A minibinder against 5-hydroxyisourate hydrolase

The target was a bacterial 5-hydroxyisourate hydrolase.

Target sequence: MSLSTHVLDNATGEPARGVPVRLERRDGDGWTPVADGRTDTDGRLRDWVPAGAWGAGAYRLVFDTADHIGPDAFFPEVAVVFQVADPARHHHVPLLLSPYGYTTYRGS

Starting binder: GLPPNAAFDLGSGEFREYLKEMLRQATSAAELRRFRRFLRWLRPDVLETLEVEGNAELREEWREFFEYMFRRIDARLAQ

This is the structural model for those sequences.
């Protein structure tokens, strides 16, 4: 169905624009590429996964946070692993950067 | 303080407490304005997520929560 993300940076109070993001699906012992993109000027990435590219399974979003923060980033890359039980539903998996870590959330 | 890296469920109340603690830790006008900008970007994502999931009651709780947070920030900035 569809997957979106949003990268917000609480250190600046602004979205993180142009952040490279890749989506990978768990495949046995490893990860198979599914999609990649960059966050837009509002820090969002929507409608970026090809319709035939996914189903139920485990996935990870990998954010190149060093591209946004800089070469000395303590978190140069962030991976968020999540489950897709019903691929017909929309999934939103955001990344919230803060001065001391990062956060994500899910709905109810 | 706040845990360094957390994944939250919007329905548990923990994320709202996390956001309230971030507000408590903001001490300067610049920090308050930064956090207000952050919340302005966060609000539509949270409300849209809950709308898509059909959870109108929790969505209303979150709408009221954002209104409360903005009021608190704006009151502190007025001082």
């Amino acid at each position: 169905m569809s997957l979106s993300t949003h990268v917000l940076d609480n250190a600046t109070g602004e979205p993180a624009r142009g952040v490279p993001v890749r989506l990978e699906r768990r495949d046995g012992d490893g990860w198979t590429p599914v999609a990649d993109g960059r966050t837009d000027t509002d820090g969002r990435l929507r409608d970026w996964v090809p319709a035939g590219a996914w189903g139920a399974g485990a996935y990870r979003l990998v954010f190149d946070t060093a591209d946004h923060i800089g070469p000395d980033a303590f978190f140069p890359e962030v991976a968020v692993v999540f489950q897709v039980a019903d691929p017909a539903r929309h999934h939103h998996v955001p990344l919230l950067l803060s001065p001391y870590g990062y956060t994500t959330y899910r709905g109810s | 303080g706040l845990p360094p890296n957390a994944a939250f469920d919007l329905g548990s109340g923990e994320f709202r407490e996390y956001l309230k603690e971030m507000l408590r830790q903001a001490t300067s006008a610049a920090e308050l304005r930064r956090f207000r900008r952050f919340l302005r970007w966060l609000r539509p994502d949270v409300l849209e997520t809950l709308e898509v999931e059909g959870n109108a009651e929790l969505r209303e709780e979150w709408r009221e929560f954002f209104e409360y947070m903005f009021r608190r920030i704006d009151a502190r900035l007025a001082q």

All structures and binding changes described here were computed from predicted interfaces, and none was measured.

Step 1. N5V replaced the binder's strand residue Asn5, which lay against target Tyr102 and hydrogen-bonded to its backbone. Relative to the starting design, the mutation seemed in the model to favor complex formation, and it was kept. Val5 gave up the hydrogen bond but touched both target Phe75 and Tyr102, suggesting that this aromatic patch preferred a nonpolar neighbor.

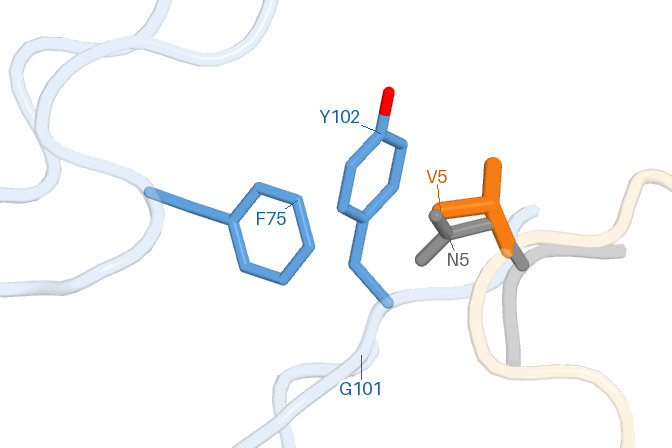
N5V beside target Phe75, Gly101 and Tyr102, with the old side chain gray, the new one orange and target residues blue. These views use one predicted model apiece and draw its polar contacts as dashes; only those that persist from model to model count as bonds in the text.

Step 2. A6I+R34K changed binder Ala6, whose backbone paired with target Tyr102 and Thr104, and Arg34 in helix 2, which hydrogen-bonded to target Asn10's backbone and touched Ala11 and Thr12. Calculations indicated that the pair disfavored complex formation, and it was dropped. Ile6 preserved the pairing, but Lys34 retained only the Thr12 contact. Lysine's shorter reach may have mattered, though neither mutation was tested alone.

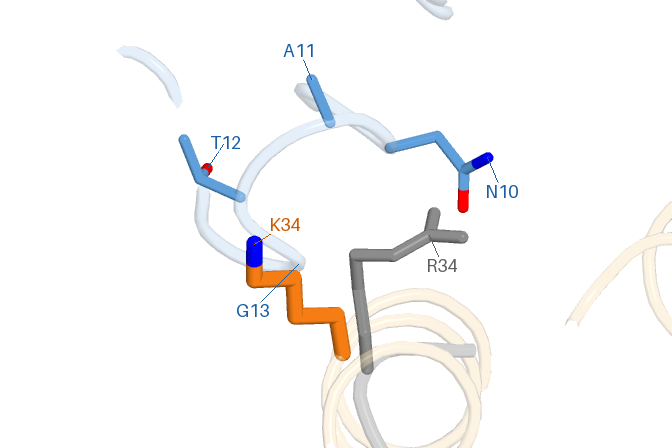
R34K beside target Asn10, Ala11, Thr12 and Gly13.

Step 3. T27E altered a binder loop residue with no lasting target contact. Versus the best design so far, the variant was predicted to bind about equally well and was not retained. Glu27 also stayed clear of the target, which probably explained why the charge was tolerated.

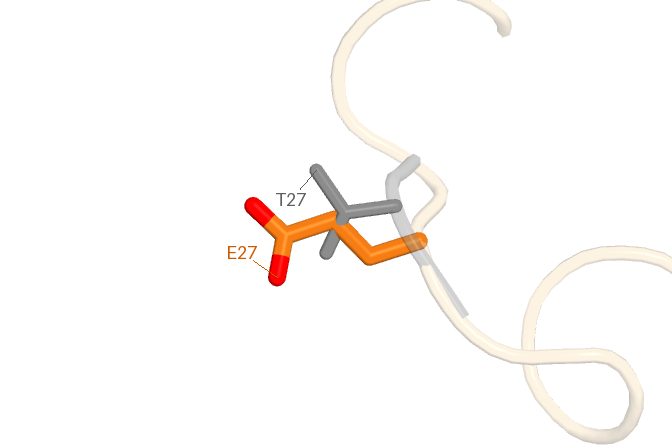
T27E, with no target residue near enough to be drawn.

Step 4. P4A+T49V changed binder Pro4, a loop residue backbone-bonded to target Tyr102, and Thr49 in helix 2, which grazed target His92, Tyr105 and Gly107. With both made, binding was expected to be better, and they were carried forward. Ala4 kept the backbone bond, while Val49 settled against His92. Exchanging a hydroxyl for a methyl plausibly improved packing, although removing proline could also have contributed.

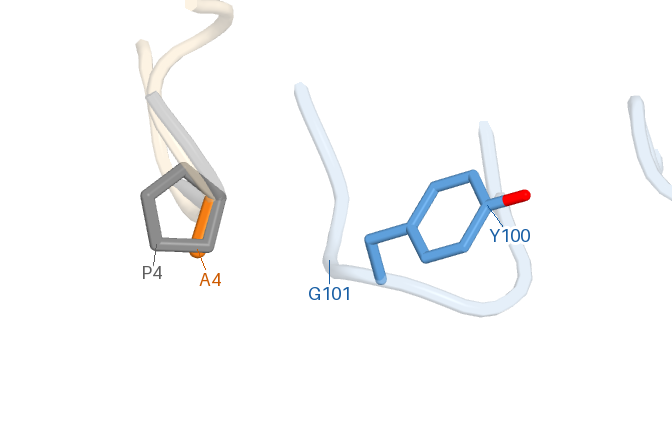
P4A beside target Tyr100 and Gly101.

Step 5. A4F+A6N+E53S replaced two binder alanines paired with the target's backbone, along with Glu53 in helix 2, which touched target Gly107 and hydrogen-bonded to Ser108. The model suggested that this variant might well bind as tightly as the best design so far, and it was set aside. Phe4 spread across target Ser98, Tyr100, Gly101 and Tyr102, and Asn6 hydrogen-bonded to target Thr103, but Ser53 made no persistent contact. Gains and losses may have cancelled.

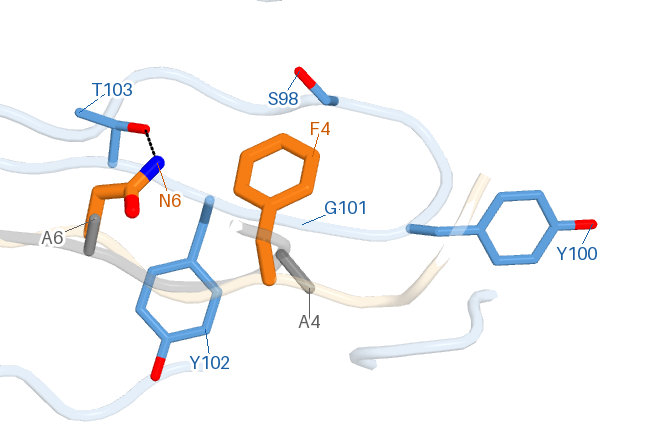
A4F+A6N beside target Ser98 and Tyr100 through Thr103.

Step 6. F15L shrank binder Phe15 in helix 1, which rested on target Leu96 and Tyr105. The model reported essentially unaltered binding, and Phe15 stayed. Leu15 lost Leu96 but still met Tyr105, apparently enough hydrophobic contact in this background.

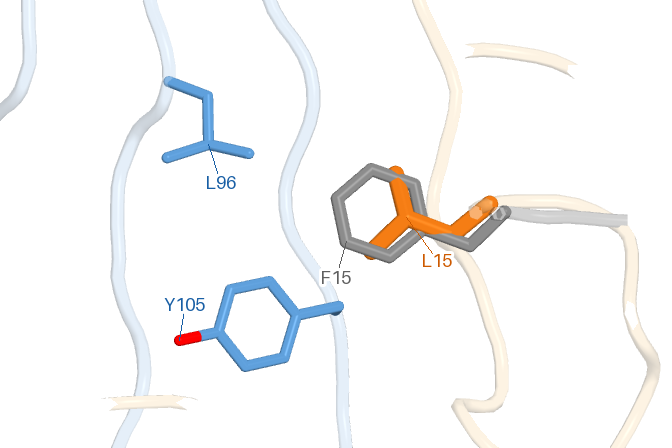
F15L beside target Leu96 and Tyr105.

Step 7. F8Y+L10D changed the binder's strand residue Phe8, which touched target Thr103, and loop residue Leu10, which covered target Tyr105, Arg106 and Gly107. Both also made backbone hydrogen bonds to that target strand. Relative to the best design so far, the pair seemed in the model to strongly disfavor complex formation and was discarded. No reliable pose emerged, so the new contacts were unknown. Placing a charge where leucine had covered an aromatic ring was one plausible cost.

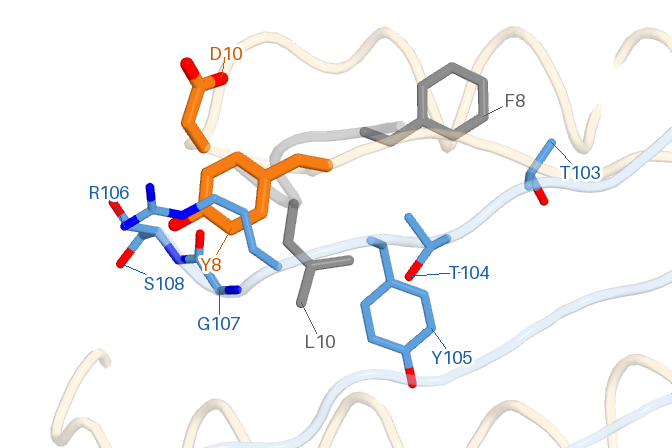
F8Y+L10D laid onto the earlier design's pose, beside target Thr103 through Ser108.

Step 8. L10I+L58V changed the same binder leucine over target Tyr105 through Gly107, plus Leu58 in helix 3, which skimmed target Ser108. Calculations indicated that the pair disfavored complex formation, and it was dropped. Ile10 kept leucine's contacts, and Val58 lost only a marginal one, so the contacts did not readily explain the decline.

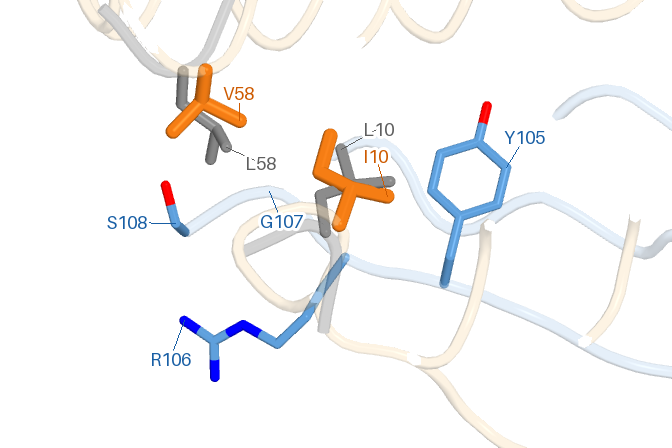
L10I+L58V beside target Tyr105 through Ser108.

Step 9. F8Y+V49N added polarity to binder Phe8, beside target Thr103, and binder Val49, against target His92. Versus the best design so far, the variant was predicted to be the weaker binder and was rejected. Tyr8 preserved phenylalanine's contacts, whereas Asn49 only brushed His92, Tyr105 and Gly107 of the target, much as threonine had. Lost packing at position 49 was the likelier cause, though the tyrosine could not be cleared.

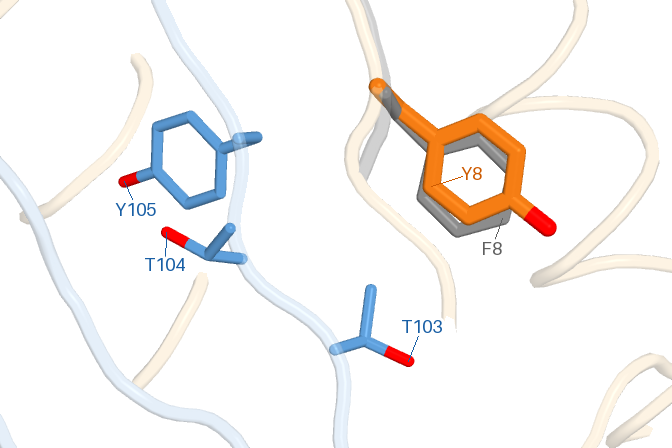
F8Y beside target Thr103, Thr104 and Tyr105.

Step 10. A4Q lengthened binder Ala4, which held target Tyr102 through its backbone. With this mutation, binding was expected to be comparable, and Ala4 remained. Gln4 kept the bond and reached target Phe75. As in step 5, extra side-chain contact here brought no evident benefit, suggesting that the backbone mattered more.

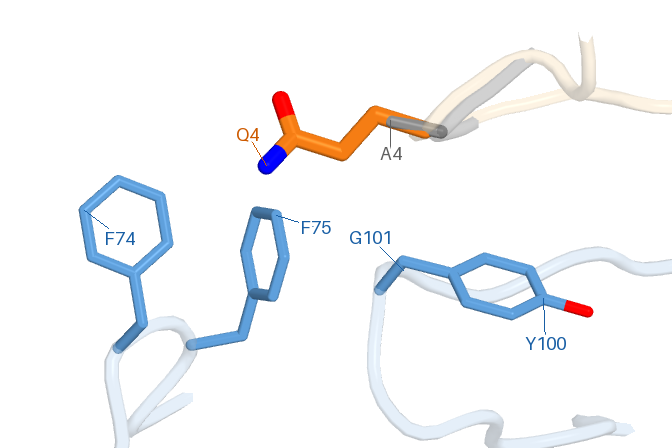
A4Q beside target Phe74, Phe75, Tyr100 and Gly101.

Step 11. R37N+D45W+V46S changed three residues in the binder's helix 2. Arg37 had contacted target Thr12 and Gly13 and formed a salt bridge with Glu14. Asp45 had hydrogen-bonded to target His6 and paired with Arg44, while Val46 had leaned on target Tyr105. The model suggested that the variant might well bind far less tightly than the best design so far, and it was discarded. Asn37 hydrogen-bonded to target Gly13 and Glu14, Trp45 lay across target His6, Arg44 and His92, and Ser46 scarcely reached Tyr105. Losing the original salt bridges and valine's packing probably outweighed these contacts and a new bridge from binder Glu48 to target Arg44.

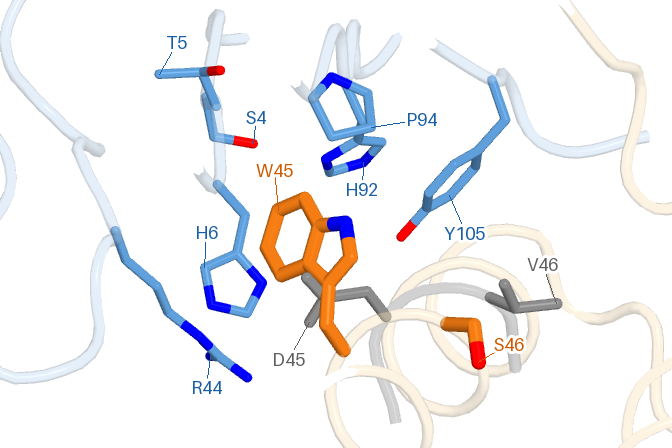
D45W+V46S among target residues including His6, Arg44, His92 and Tyr105.

Step 12. M22E+F35Y+W62F changed one residue in each binder helix. Met22 had rested against target Asn10, Phe35 had grazed it, and Trp62 had made no sustained target contact. The model reported improved binding, and all three mutations were kept. Glu22 hydrogen-bonded to Asn10 and Tyr35 packed against it, while Phe62 stayed off the interface. More polar surroundings plausibly suited the target's amide, but no single mutation could be credited.

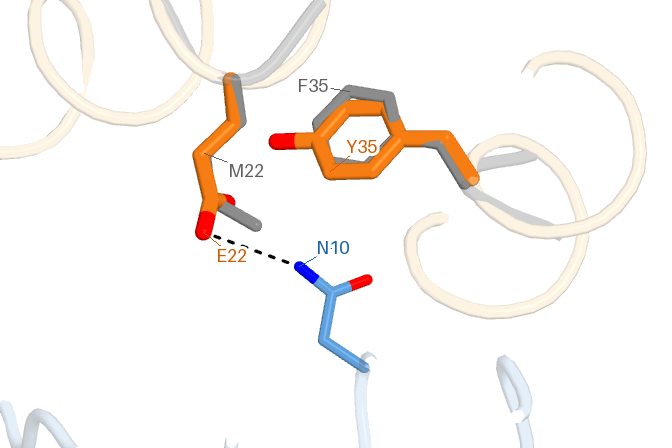
M22E+F35Y beside target Asn10.

Step 13. L42A trimmed binder Leu42 in helix 2, which nestled against target Leu8, Leu96 and Tyr105. Relative to the best design so far, it seemed in the model to sharply disfavor complex formation, so Leu42 stayed. Ala42 lost Leu96 and hardly reached the other two, probably leaving a cavity in the hydrophobic center of the interface.

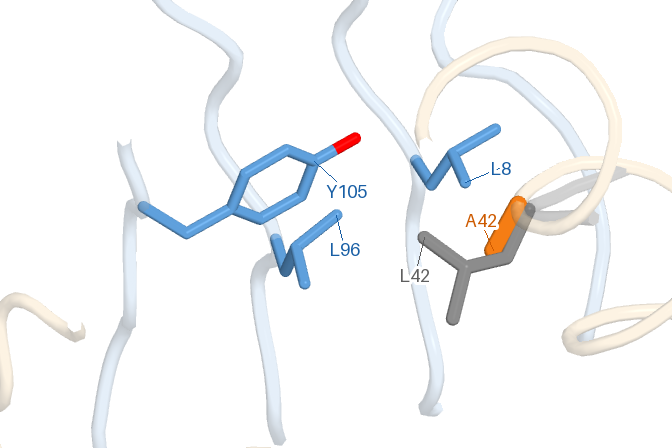
L42A beside target Leu8, Leu96 and Tyr105.

Step 14. A7S+V52I changed binder Ala7 in the strand and Val52 in helix 2, which lightly touched target Thr104 and His90, respectively. Calculations indicated that the pair disfavored complex formation, and it was dropped. Ser7 remained marginal and Ile52 gained packing against His90, so the contacts left the result unexplained.

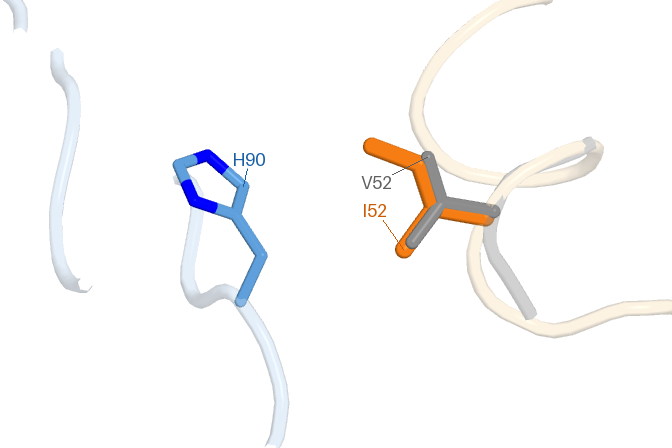
V52I beside target His90.

Step 15. A7S+F15L+V52I repeated those mutations near target Thr104 and His90 and also replaced binder Phe15, over target Leu96 and Tyr105. Versus the best design so far, the variant was predicted to be a much weaker binder and was rejected. Leu15 again lost Leu96, and Ser7 and Ile52 made only glancing contacts. Binder Phe8 also lost target Tyr105, and binder Asn55 its hydrogen bond to target Ser108. Comparison with step 14 suggested that F15L, tolerated earlier, became costly in this altered background.

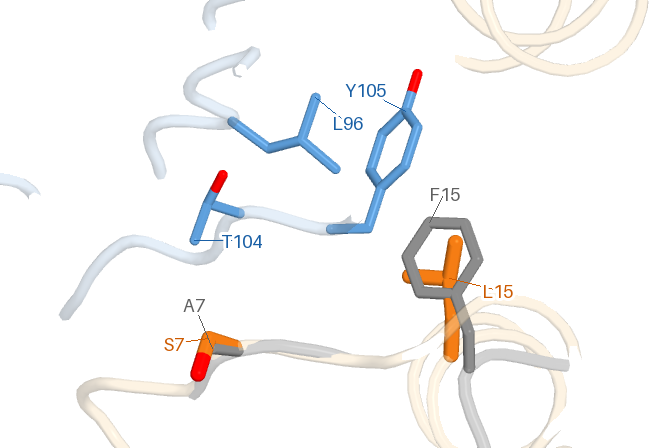
A7S+F15L beside target Leu96, Thr104 and Tyr105.

Step 16. L10S replaced binder Leu10, which covered target Tyr105, Arg106 and Gly107. With this mutation, binding was expected to be poorer, and Leu10 was retained. Ser10 added hydrogen bonds to the target backbone but no longer packed against Tyr105 or Arg106. Those bonds apparently could not replace leucine's nonpolar coverage.

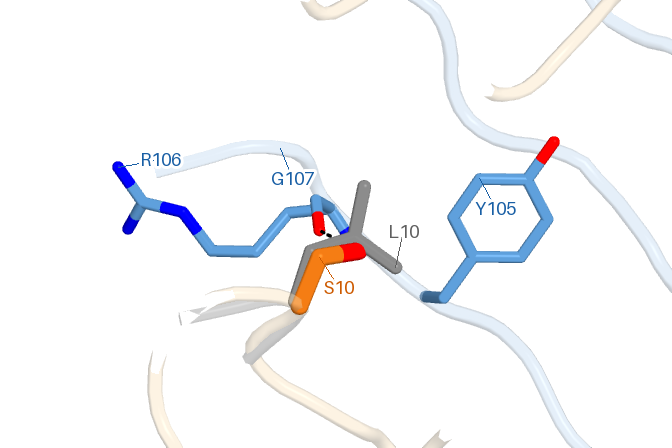
L10S beside target Tyr105, Arg106 and Gly107.

The best design overall came from step 12 and carried P4A+N5V+M22E+F35Y+T49V+W62F. It was predicted to bind far better than the starting design, with a confidently modelled interface.

Final binder: GLPAVAAFDLGSGEFREYLKEELRQATSAAELRRYRRFLRWLRPDVLEVLEVEGNAELREEFREFFEYMFRRIDARLAQ

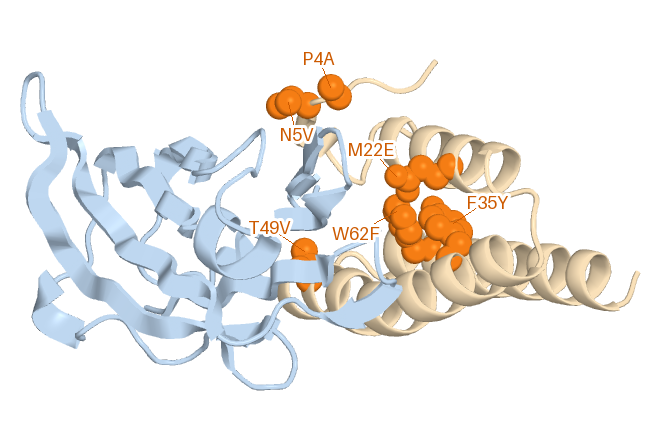
The final complex, with the target pale blue, the binder pale orange and side chains that differ from the start as orange spheres.

The predictions favored a binder that paired its backbone with target Tyr102, Thr104 and Arg106 through positions 4, 6, 8 and 10, with valine at 5 against Tyr102. They also favored large hydrophobic side chains over target Leu8, Leu96 and Tyr105. Binder Leu42 and Leu10 had the clearest support, while Phe15 seemed to matter conditionally. Binder Phe38, Trp41 and Val46 covered the same surface but were never tested individually.

Around that center, combined mutations pointed to binder Val49 against target His92, binder Glu22, Arg34 and Tyr35 around the target's Asn10 loop, and salt bridges from binder Arg37 and Asp45 to target Glu14 and Arg44. The predictions argued against small or polar replacements at the hydrophobic positions, even where new hydrogen bonds formed, and gave no reason to enlarge binder position 4.